# Mutating an antibody Fv against a DUF6966 protein

The target is a DUF6966 domain-containing protein from Pectobacteriaceae.

Target sequence: MIKSVEIKEILSEMAFLLADCNVSDWSNILLRLHSYIDDDPQDAIYRILNLYGGMGSLNDLVLCKNGQILQAENDIFDELRTRLYELSVSH

Starting Fv, numbered sequentially along each chain: VH: EVQLVQSGAEVKKPGASVKVSCKASGYTFTSNIMHWVRQAPGQGLEWIGGIDTNNSFAKYRRKFQGRVTMTADTSTSTVYMELSSLRSEDTAVYYCTRLMTDGSDLAFDYWGQGTLVTVSS VL: DVQVTQSPSSLSASVGDRVTITCRSSQSNSFLARFAKPSWYLHKPGKAPQLLIYGTSNLESGVPDRFSGSGSGTDFTLTISSLQPEDFATYYCLQSTYSRGTFGQGTKVEIK

The predicted pose of the binder on its target:
């Protein structure tokens, strides 16, 4: 319950940042998990952790706009996805 | 030019609901998150929540959770904020405002003209 | 959640005075508070708020250069180098992230 609250805060911030960067597919994936975690927290955390594996994973995502890398946004996003991972593995 | 035009003033009784509209023009509506802010008489500015205009996902200040609903209609470039179970302390001017981003720097660059909601018995 | 405190709550000043307003955020239990960056707004009764400064020190287009912002960490300032008649207003700082915002309580600048 308390861990789900912080995970949801991180998910919503990441989703809004991704939306601002026009990365709608990933934004919607994170929002679905934001909604789902209230229904089944353990399975939602499992699915979050699965986002970090494999090619095309959350770790591979680089934020760009108009062909240019968005350095500041990527720096923030990297801190957010690292925190989300840390919270998820601790349960 | 960017414009945010809000619906007109409302007078409501305690326990009722109010729905304020905010029509955007002069930019790509779905490119920016929209926020709502209010100011009660004699009080400061108070953030209510924000909405992703592309998918209508909204995040609210905890104080308003359960009483506020924000929606967006991309076909009319309009955002709505509905506040239910009104009390006299909800009497305020309600503003919509656009979230501007410049790298990691965030601000509210354009504001609607404000909508006065008066809650009185 | 993050608390944002402005100082002073009000001040009296004359045209031509240098005015300094401070904004301090509390250290928060929230991880997100570390990304919140201040912006500054001018608000007059009957008008919408007006953005003055964003990202600590960036002057918004069309805002006179007598307005400046500075600070780091949890302590930020808005300075008006030479107060003009149109500057008598209430000033707000905002600490915001993509999904949240917290305003300071405001600083009313009144004519002496």

Nothing here rests on measurement: every structure and every effect on binding is predicted.

## Design 1

Carrying light Thr97 to Lys, the binder is predicted to interact far more weakly than the starting Fv, our current lead. The threonine hydrogen-bonds to target Glu13. Lysine offers a complementary charge but may be too long; the variant has no reliable pose to check this against.

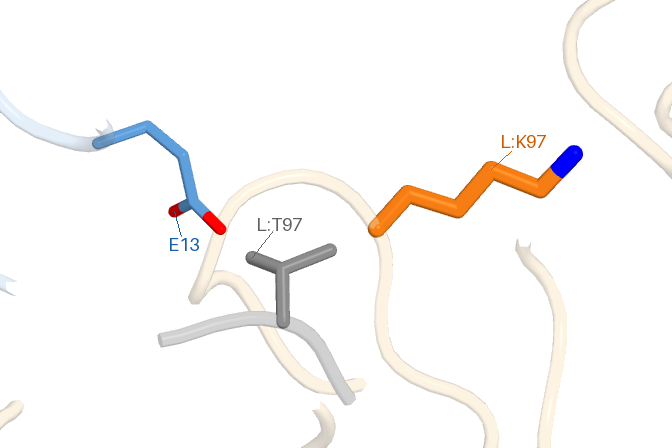
Light Thr97 to Lys overlaid on the earlier pose near target Glu13, with the old side chain gray, the new orange and target residues blue. These views use one predicted model apiece and draw its polar contacts as dashes; only those that persist from model to model count as bonds in the text.

## Design 2

Should light Arg34 to Ala be adopted, the target is expected to be held about equally tightly. The salt bridge to target Glu79 goes, as does light Phe35's contact with target Leu80, so the bridge appears dispensable. The lead keeps arginine.

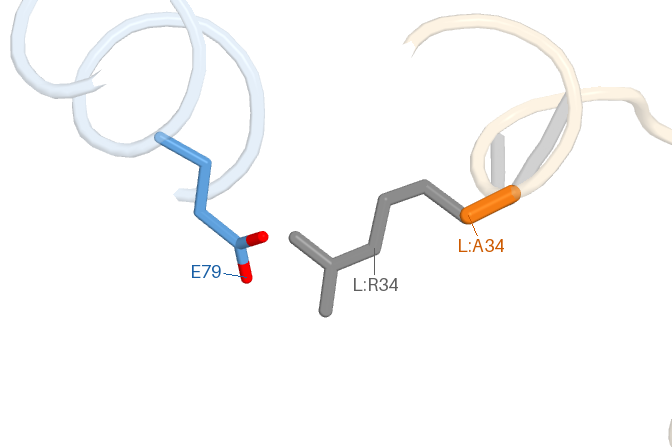
Light Arg34 to Ala beside target Glu79.

## Design 3

As a variant of the current lead, light Thr97 to Arg is a far weaker predicted binder. It cannot be placed with confidence. Both long, positive replacements fare badly, suggesting that target Glu13 needs a compact hydrogen-bonding partner here.

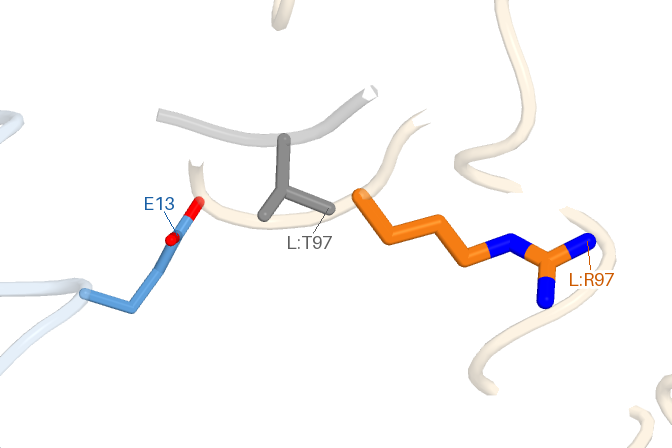
Light Thr97 to Arg on the earlier pose, near target Glu13.

## Design 4

The variant combining heavy Asn54 to Asp and Thr101 to Ile with light Phe31 to Tyr and Tyr98 to Asn is likely to bind far less avidly than the lead. Isoleucine lacks the hydroxyl that bonds to target Asp20, and asparagine lacks the ring lying against target Glu13, Phe16, Leu17 and Asp20. Either loss could matter, but the pose is uncertain and no mutation is isolated.

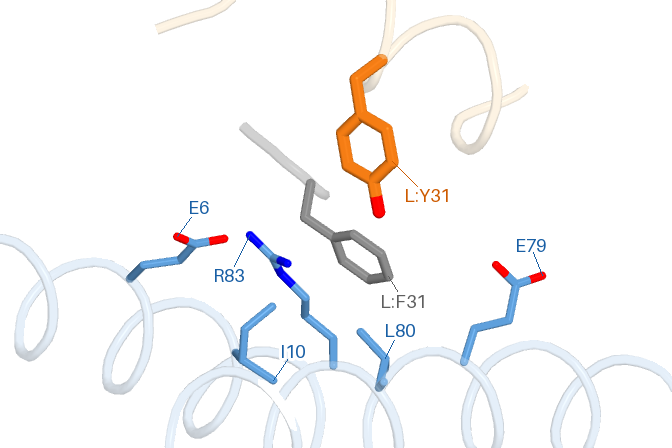
Light Phe31 to Tyr on the earlier pose, among target Ile10, Glu79, Leu80 and Arg83.

## Design 5

With heavy Phe57 to Trp and Lys59 to Gly, plus light Phe31 to Ile and Arg34 to Gln, the modelled interaction is far weaker. No dependable pose emerges. The charges pairing with target Glu9 and Glu79 disappear, and two well-packed rings change, including light Phe31 against target Ile10, Glu79, Leu80 and Arg83. We cannot separate these effects.

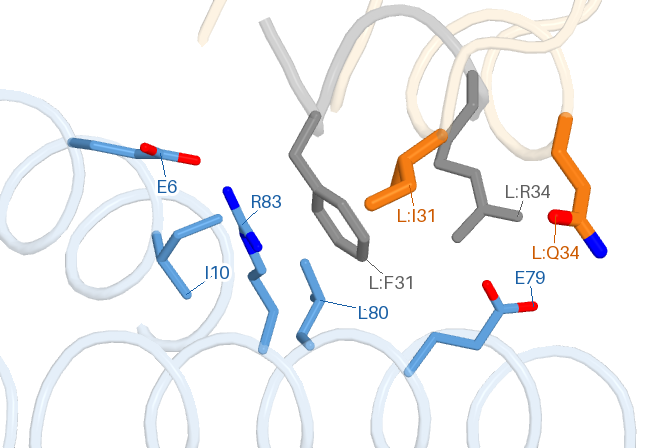
Light Phe31 to Ile and Arg34 to Gln on the earlier pose, near target Ile10, Glu79 and Leu80.

## Design 6

Should heavy Ser31 to Thr, Asp52 to Arg and Gly103 to Arg be adopted with light Tyr98 to Leu, the predicted hold is far weaker. The three heavy positions only graze the target in the lead. Crowding by the arginines or loss of the tyrosine ring may be responsible, though the binding geometry is unresolved.

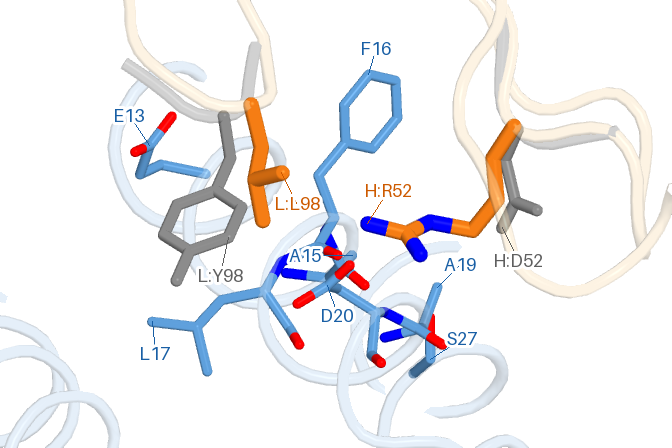
Light Tyr98 to Leu and heavy Asp52 to Arg on the earlier pose, around target Glu13, Phe16 and Ala19.

## Design 7

Heavy Phe57 to Leu makes a weaker predicted binder than the current lead. Phenylalanine spans target Ser12, Phe16, Leu31 and His34, whereas leucine reaches only Leu31. Heavy Asp52 gains contact with target Ala19, but this apparently cannot replace the broad ring.

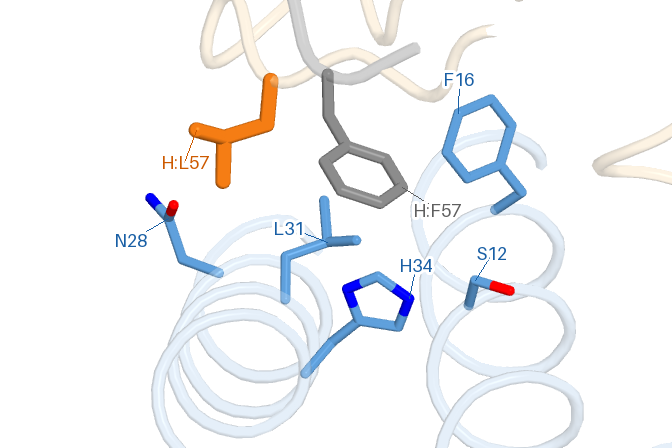
Heavy Phe57 to Leu among target Ser12, Phe16, Leu31 and His34.

## Design 8

The variant with heavy Ser104 to Leu and light Phe31 to Glu, Phe35 to Ile and Thr97 to Arg is likely to bind far less avidly. Its placement is unreliable. Two rings that cover target Glu79 and Leu80 are removed, although design 3 suggests the arginine alone could account for the drop.

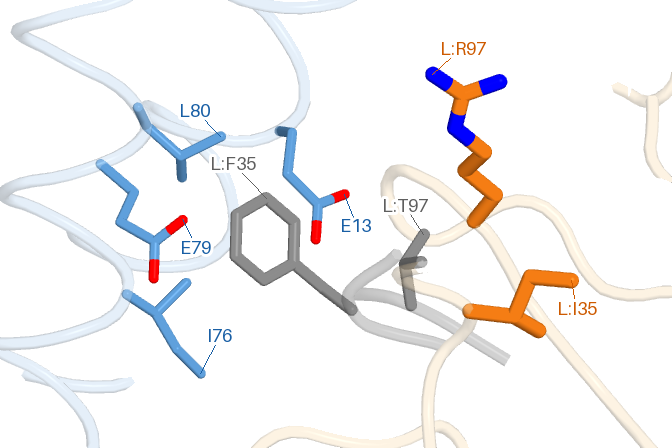
Light Phe35 to Ile and Thr97 to Arg on the earlier pose, with target Glu13, Ile76, Glu79 and Leu80.

## Design 9

Carrying heavy Thr101 to Ser, the binder forms a stronger predicted interaction and becomes the current lead. Serine keeps the hydrogen bond to target Asp20 while giving up threonine's packing against it. Shedding the methyl may let the hydroxyl settle better, but the contacts alone do not explain the gain.

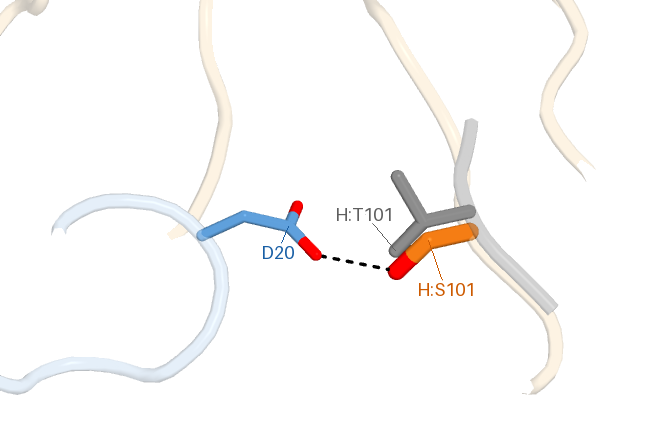
Heavy Thr101 to Ser beside target Asp20.

## Design 10

Should light Arg100 to Leu be adopted, the computed grip stays about the same. Arginine forms a salt bridge with target Glu9, while leucine merely brushes target Glu13; heavy Phe57 also loses contact with target Ser12. Neither loss seems costly, and the lead is unchanged.

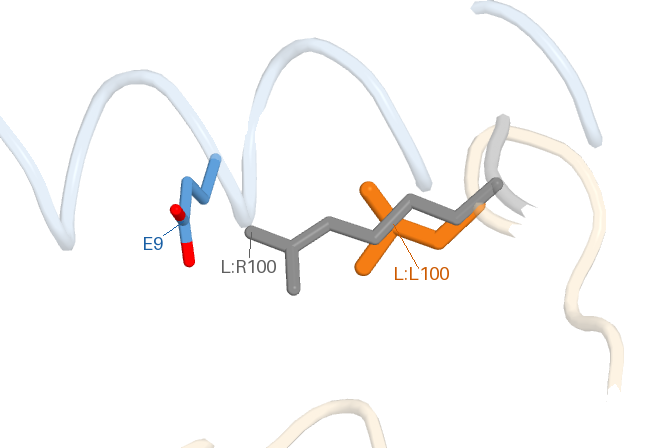
Light Arg100 to Leu beside target Glu9.

## Design 11

As a variant of the lead, heavy Thr53 to Pro, Asn54 to Glu and Ser104 to Gly with light Arg34 to Lys is a stronger predicted binder. All four mutations carry forward.

The longer heavy Glu54 hydrogen-bonds to target Ser24, which asparagine hardly reached. Heavy Gly104 trades packing against target Ile76 for a backbone hydrogen bond to target Glu73. Light Lys34 preserves the bridge to target Glu79, and heavy position 53 makes no lasting contact before or after. The new hydrogen bonds plausibly help, but credit belongs to the set.

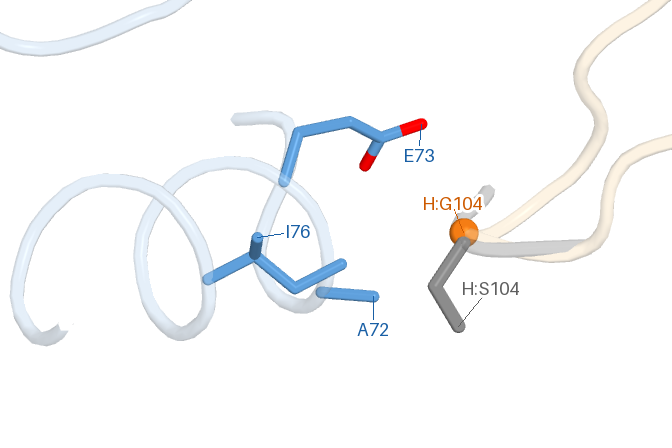
Heavy Ser104 to Gly near target Ala72, Glu73 and Ile76.

## Design 12

The variant with heavy Glu54 to Asp and Gly103 to Tyr, plus light Leu32 to Met and Tyr98 to Leu, is likely to bind far less avidly than the new lead. Aspartate may fall short of target Ser24, the added tyrosine may crowd target Ala72 and Glu73, and light position 98 again loses its ring. Without a trustworthy pose, these remain guesses.

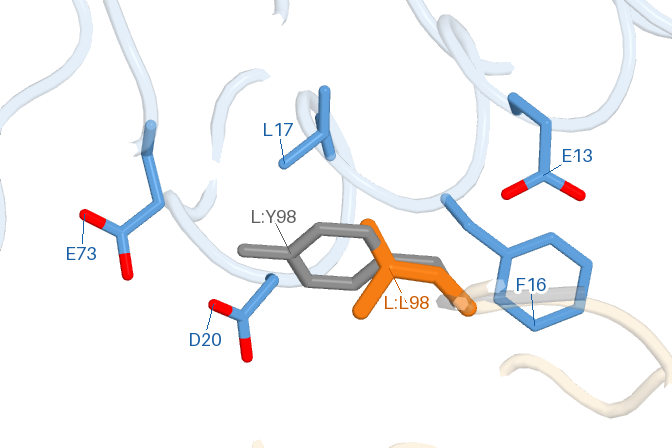
Light Tyr98 to Leu among target Glu13, Phe16, Leu17 and Asp20.

## Design 13

With light Tyr98 to Lys alone, the modelled interaction is far weaker, and no convincing complex forms. Tyrosine lies across target Glu13, Phe16, Leu17 and Asp20, with a backbone hydrogen bond to Glu13. A flexible, charged chain probably cannot reproduce that flat surface.

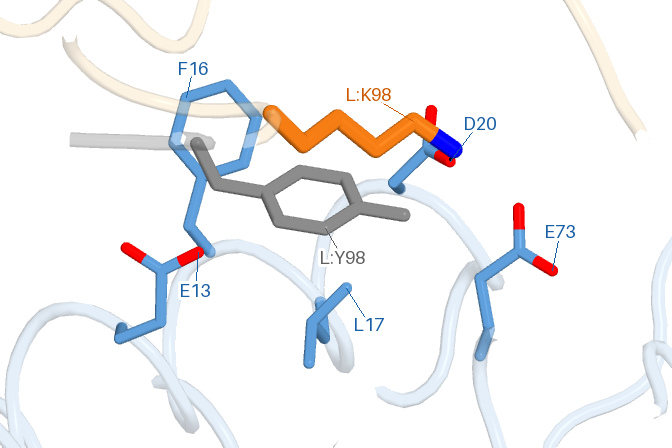
Light Tyr98 to Lys among target Glu13, Phe16, Leu17 and Asp20.

## Design 14

Should light Phe35 to Asn be adopted, the target is expected to be held more weakly. The ring rests on target Ile76, Glu79 and Leu80; asparagine only skims Glu79, and light Lys34 loses its bridge there. Since design 2 tolerates losing that bridge, reduced hydrophobic packing is the likelier cause.

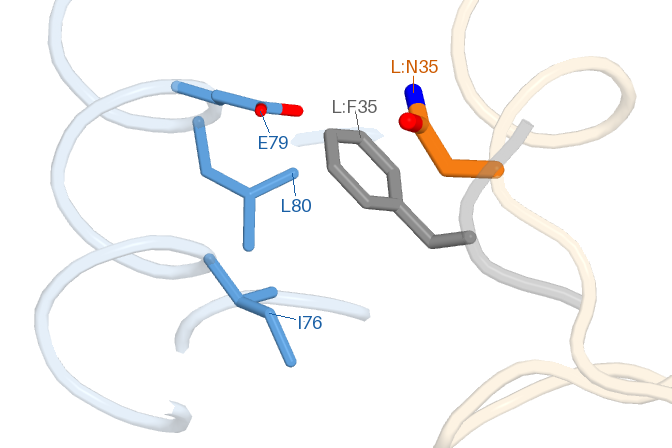
Light Phe35 to Asn near target Ile76, Glu79 and Leu80.

## Design 15

As a variant of the current lead, light Arg100 to Tyr is predicted to be about equally effective, and is not kept. The bridge to target Glu9 vanishes with no stable contact in its place. As with leucine, heavy Lys59 may be partner enough for that glutamate.

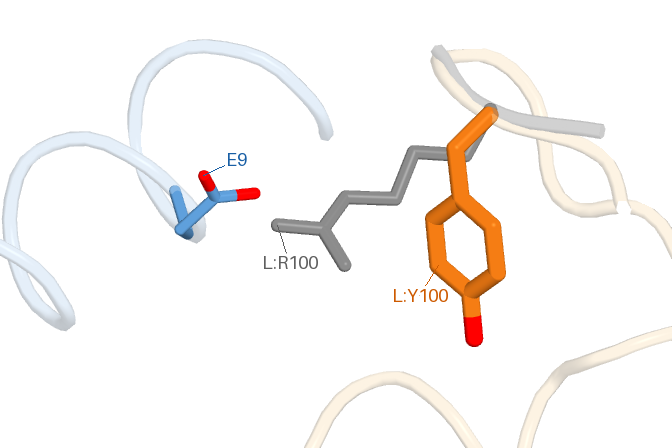
Light Arg100 to Tyr beside target Glu9.

## Design 16

The variant with heavy Ser101 to Arg and light Leu32 to Arg, Phe35 to Tyr and Tyr98 to Phe is likely to bind far less avidly. Heavy Arg101 forms salt bridges with target Asp20 and Glu73, and light Phe98 retains tyrosine's contacts.

However, light Arg32 disengages, light Phe31 and Tyr35 both leave target Glu79 for Glu13, and heavy Gly104 loses its bond to target Glu73. The new charge pairs apparently cannot offset this rearrangement.

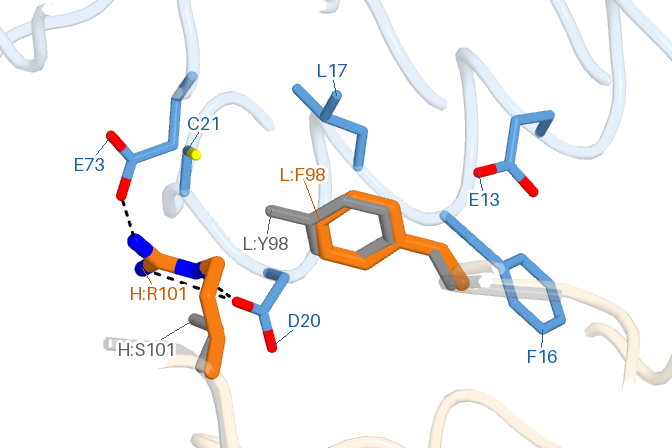
Light Tyr98 to Phe and heavy Ser101 to Arg, with target Glu13, Phe16, Asp20 and Glu73.

## Design 17

Carrying light Leu32 to Tyr, the binder has a weaker computed interaction than the lead. Leucine fits against target Glu9, Ile10 and Glu13. Tyrosine retains only Glu13, and light Phe35 loses target Leu80, suggesting that the larger residue disturbs the loop's fit.

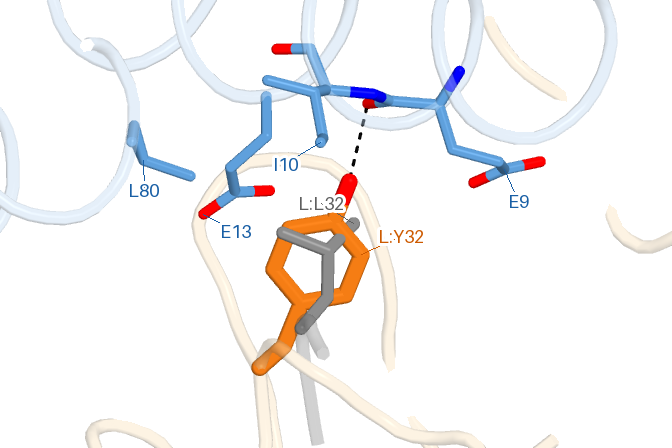
Light Leu32 to Tyr among target Glu9, Ile10, Glu13 and Leu80.

## Design 18

Should heavy Asp52 to Ile be adopted, the target is predicted to be held more tightly, and this design takes the lead. Aspartate scarcely meets target Phe16, Ala19 and Ser27, whereas isoleucine nestles against Phe16 and Ala19. This nonpolar patch probably suits a hydrocarbon better than a carboxylate, which is costly to remove from water.

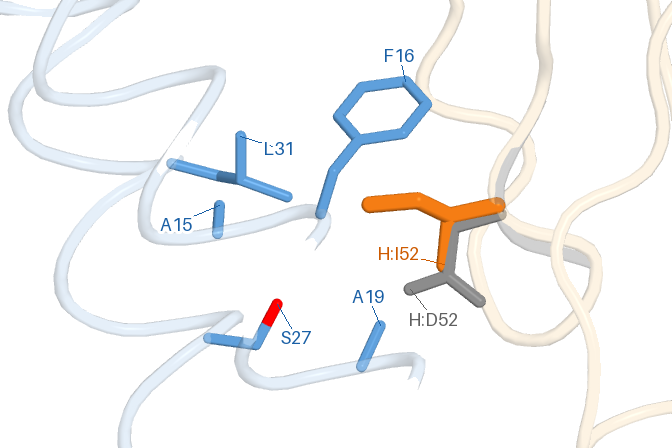
Heavy Asp52 to Ile near target Phe16, Ala19 and Ser27.

## What the target wants

Design 18 is the best overall, with far stronger predicted binding than the start. It carries heavy Asp52 to Ile, Thr53 to Pro, Asn54 to Glu, Thr101 to Ser and Ser104 to Gly, plus light Arg34 to Lys.

Final sequence: VH: EVQLVQSGAEVKKPGASVKVSCKASGYTFTSNIMHWVRQAPGQGLEWIGGIIPENSFAKYRRKFQGRVTMTADTSTSTVYMELSSLRSEDTAVYYCTRLMSDGGDLAFDYWGQGTLVTVSS VL: DVQVTQSPSSLSASVGDRVTITCRSSQSNSFLAKFAKPSWYLHKPGKAPQLLIYGTSNLESGVPDRFSGSGSGTDFTLTISSLQPEDFATYYCLQSTYSRGTFGQGTKVEIK

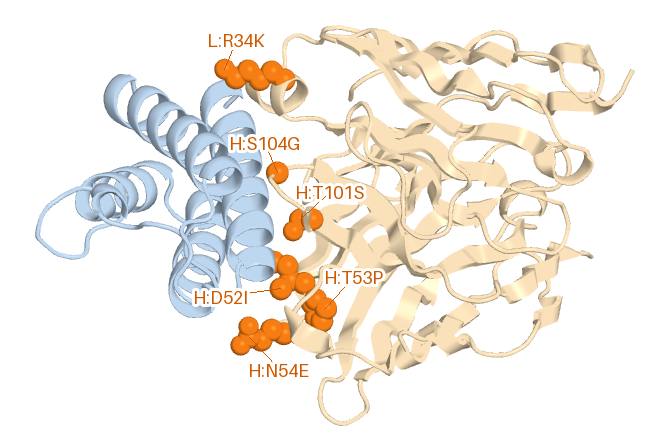
The final complex, with the target pale blue, the binder pale orange and mutated side chains as orange spheres.

The predictions favor broad packing around target Phe16, with rings at heavy 57 and light 98 and a branched hydrophobic residue at heavy 52. They also favor light Phe35 against target Ile76 and Leu80, and leucine at light 32. Light Phe31 packs extensively too, though it is never mutated alone.

Among polar contacts, they favor small hydroxyl residues: light Thr97 for target Glu13 and heavy Ser101 for target Asp20. Heavy Pro53, Glu54 and Gly104 and light Lys34 are supported only as a group, while the salt bridges from light 34 and 100 appear optional.

They argue against shrinking the contact rings, putting a bulky ring at light 32, or placing long positive side chains at light 97 or 98 simply because the nearby target surface is acidic.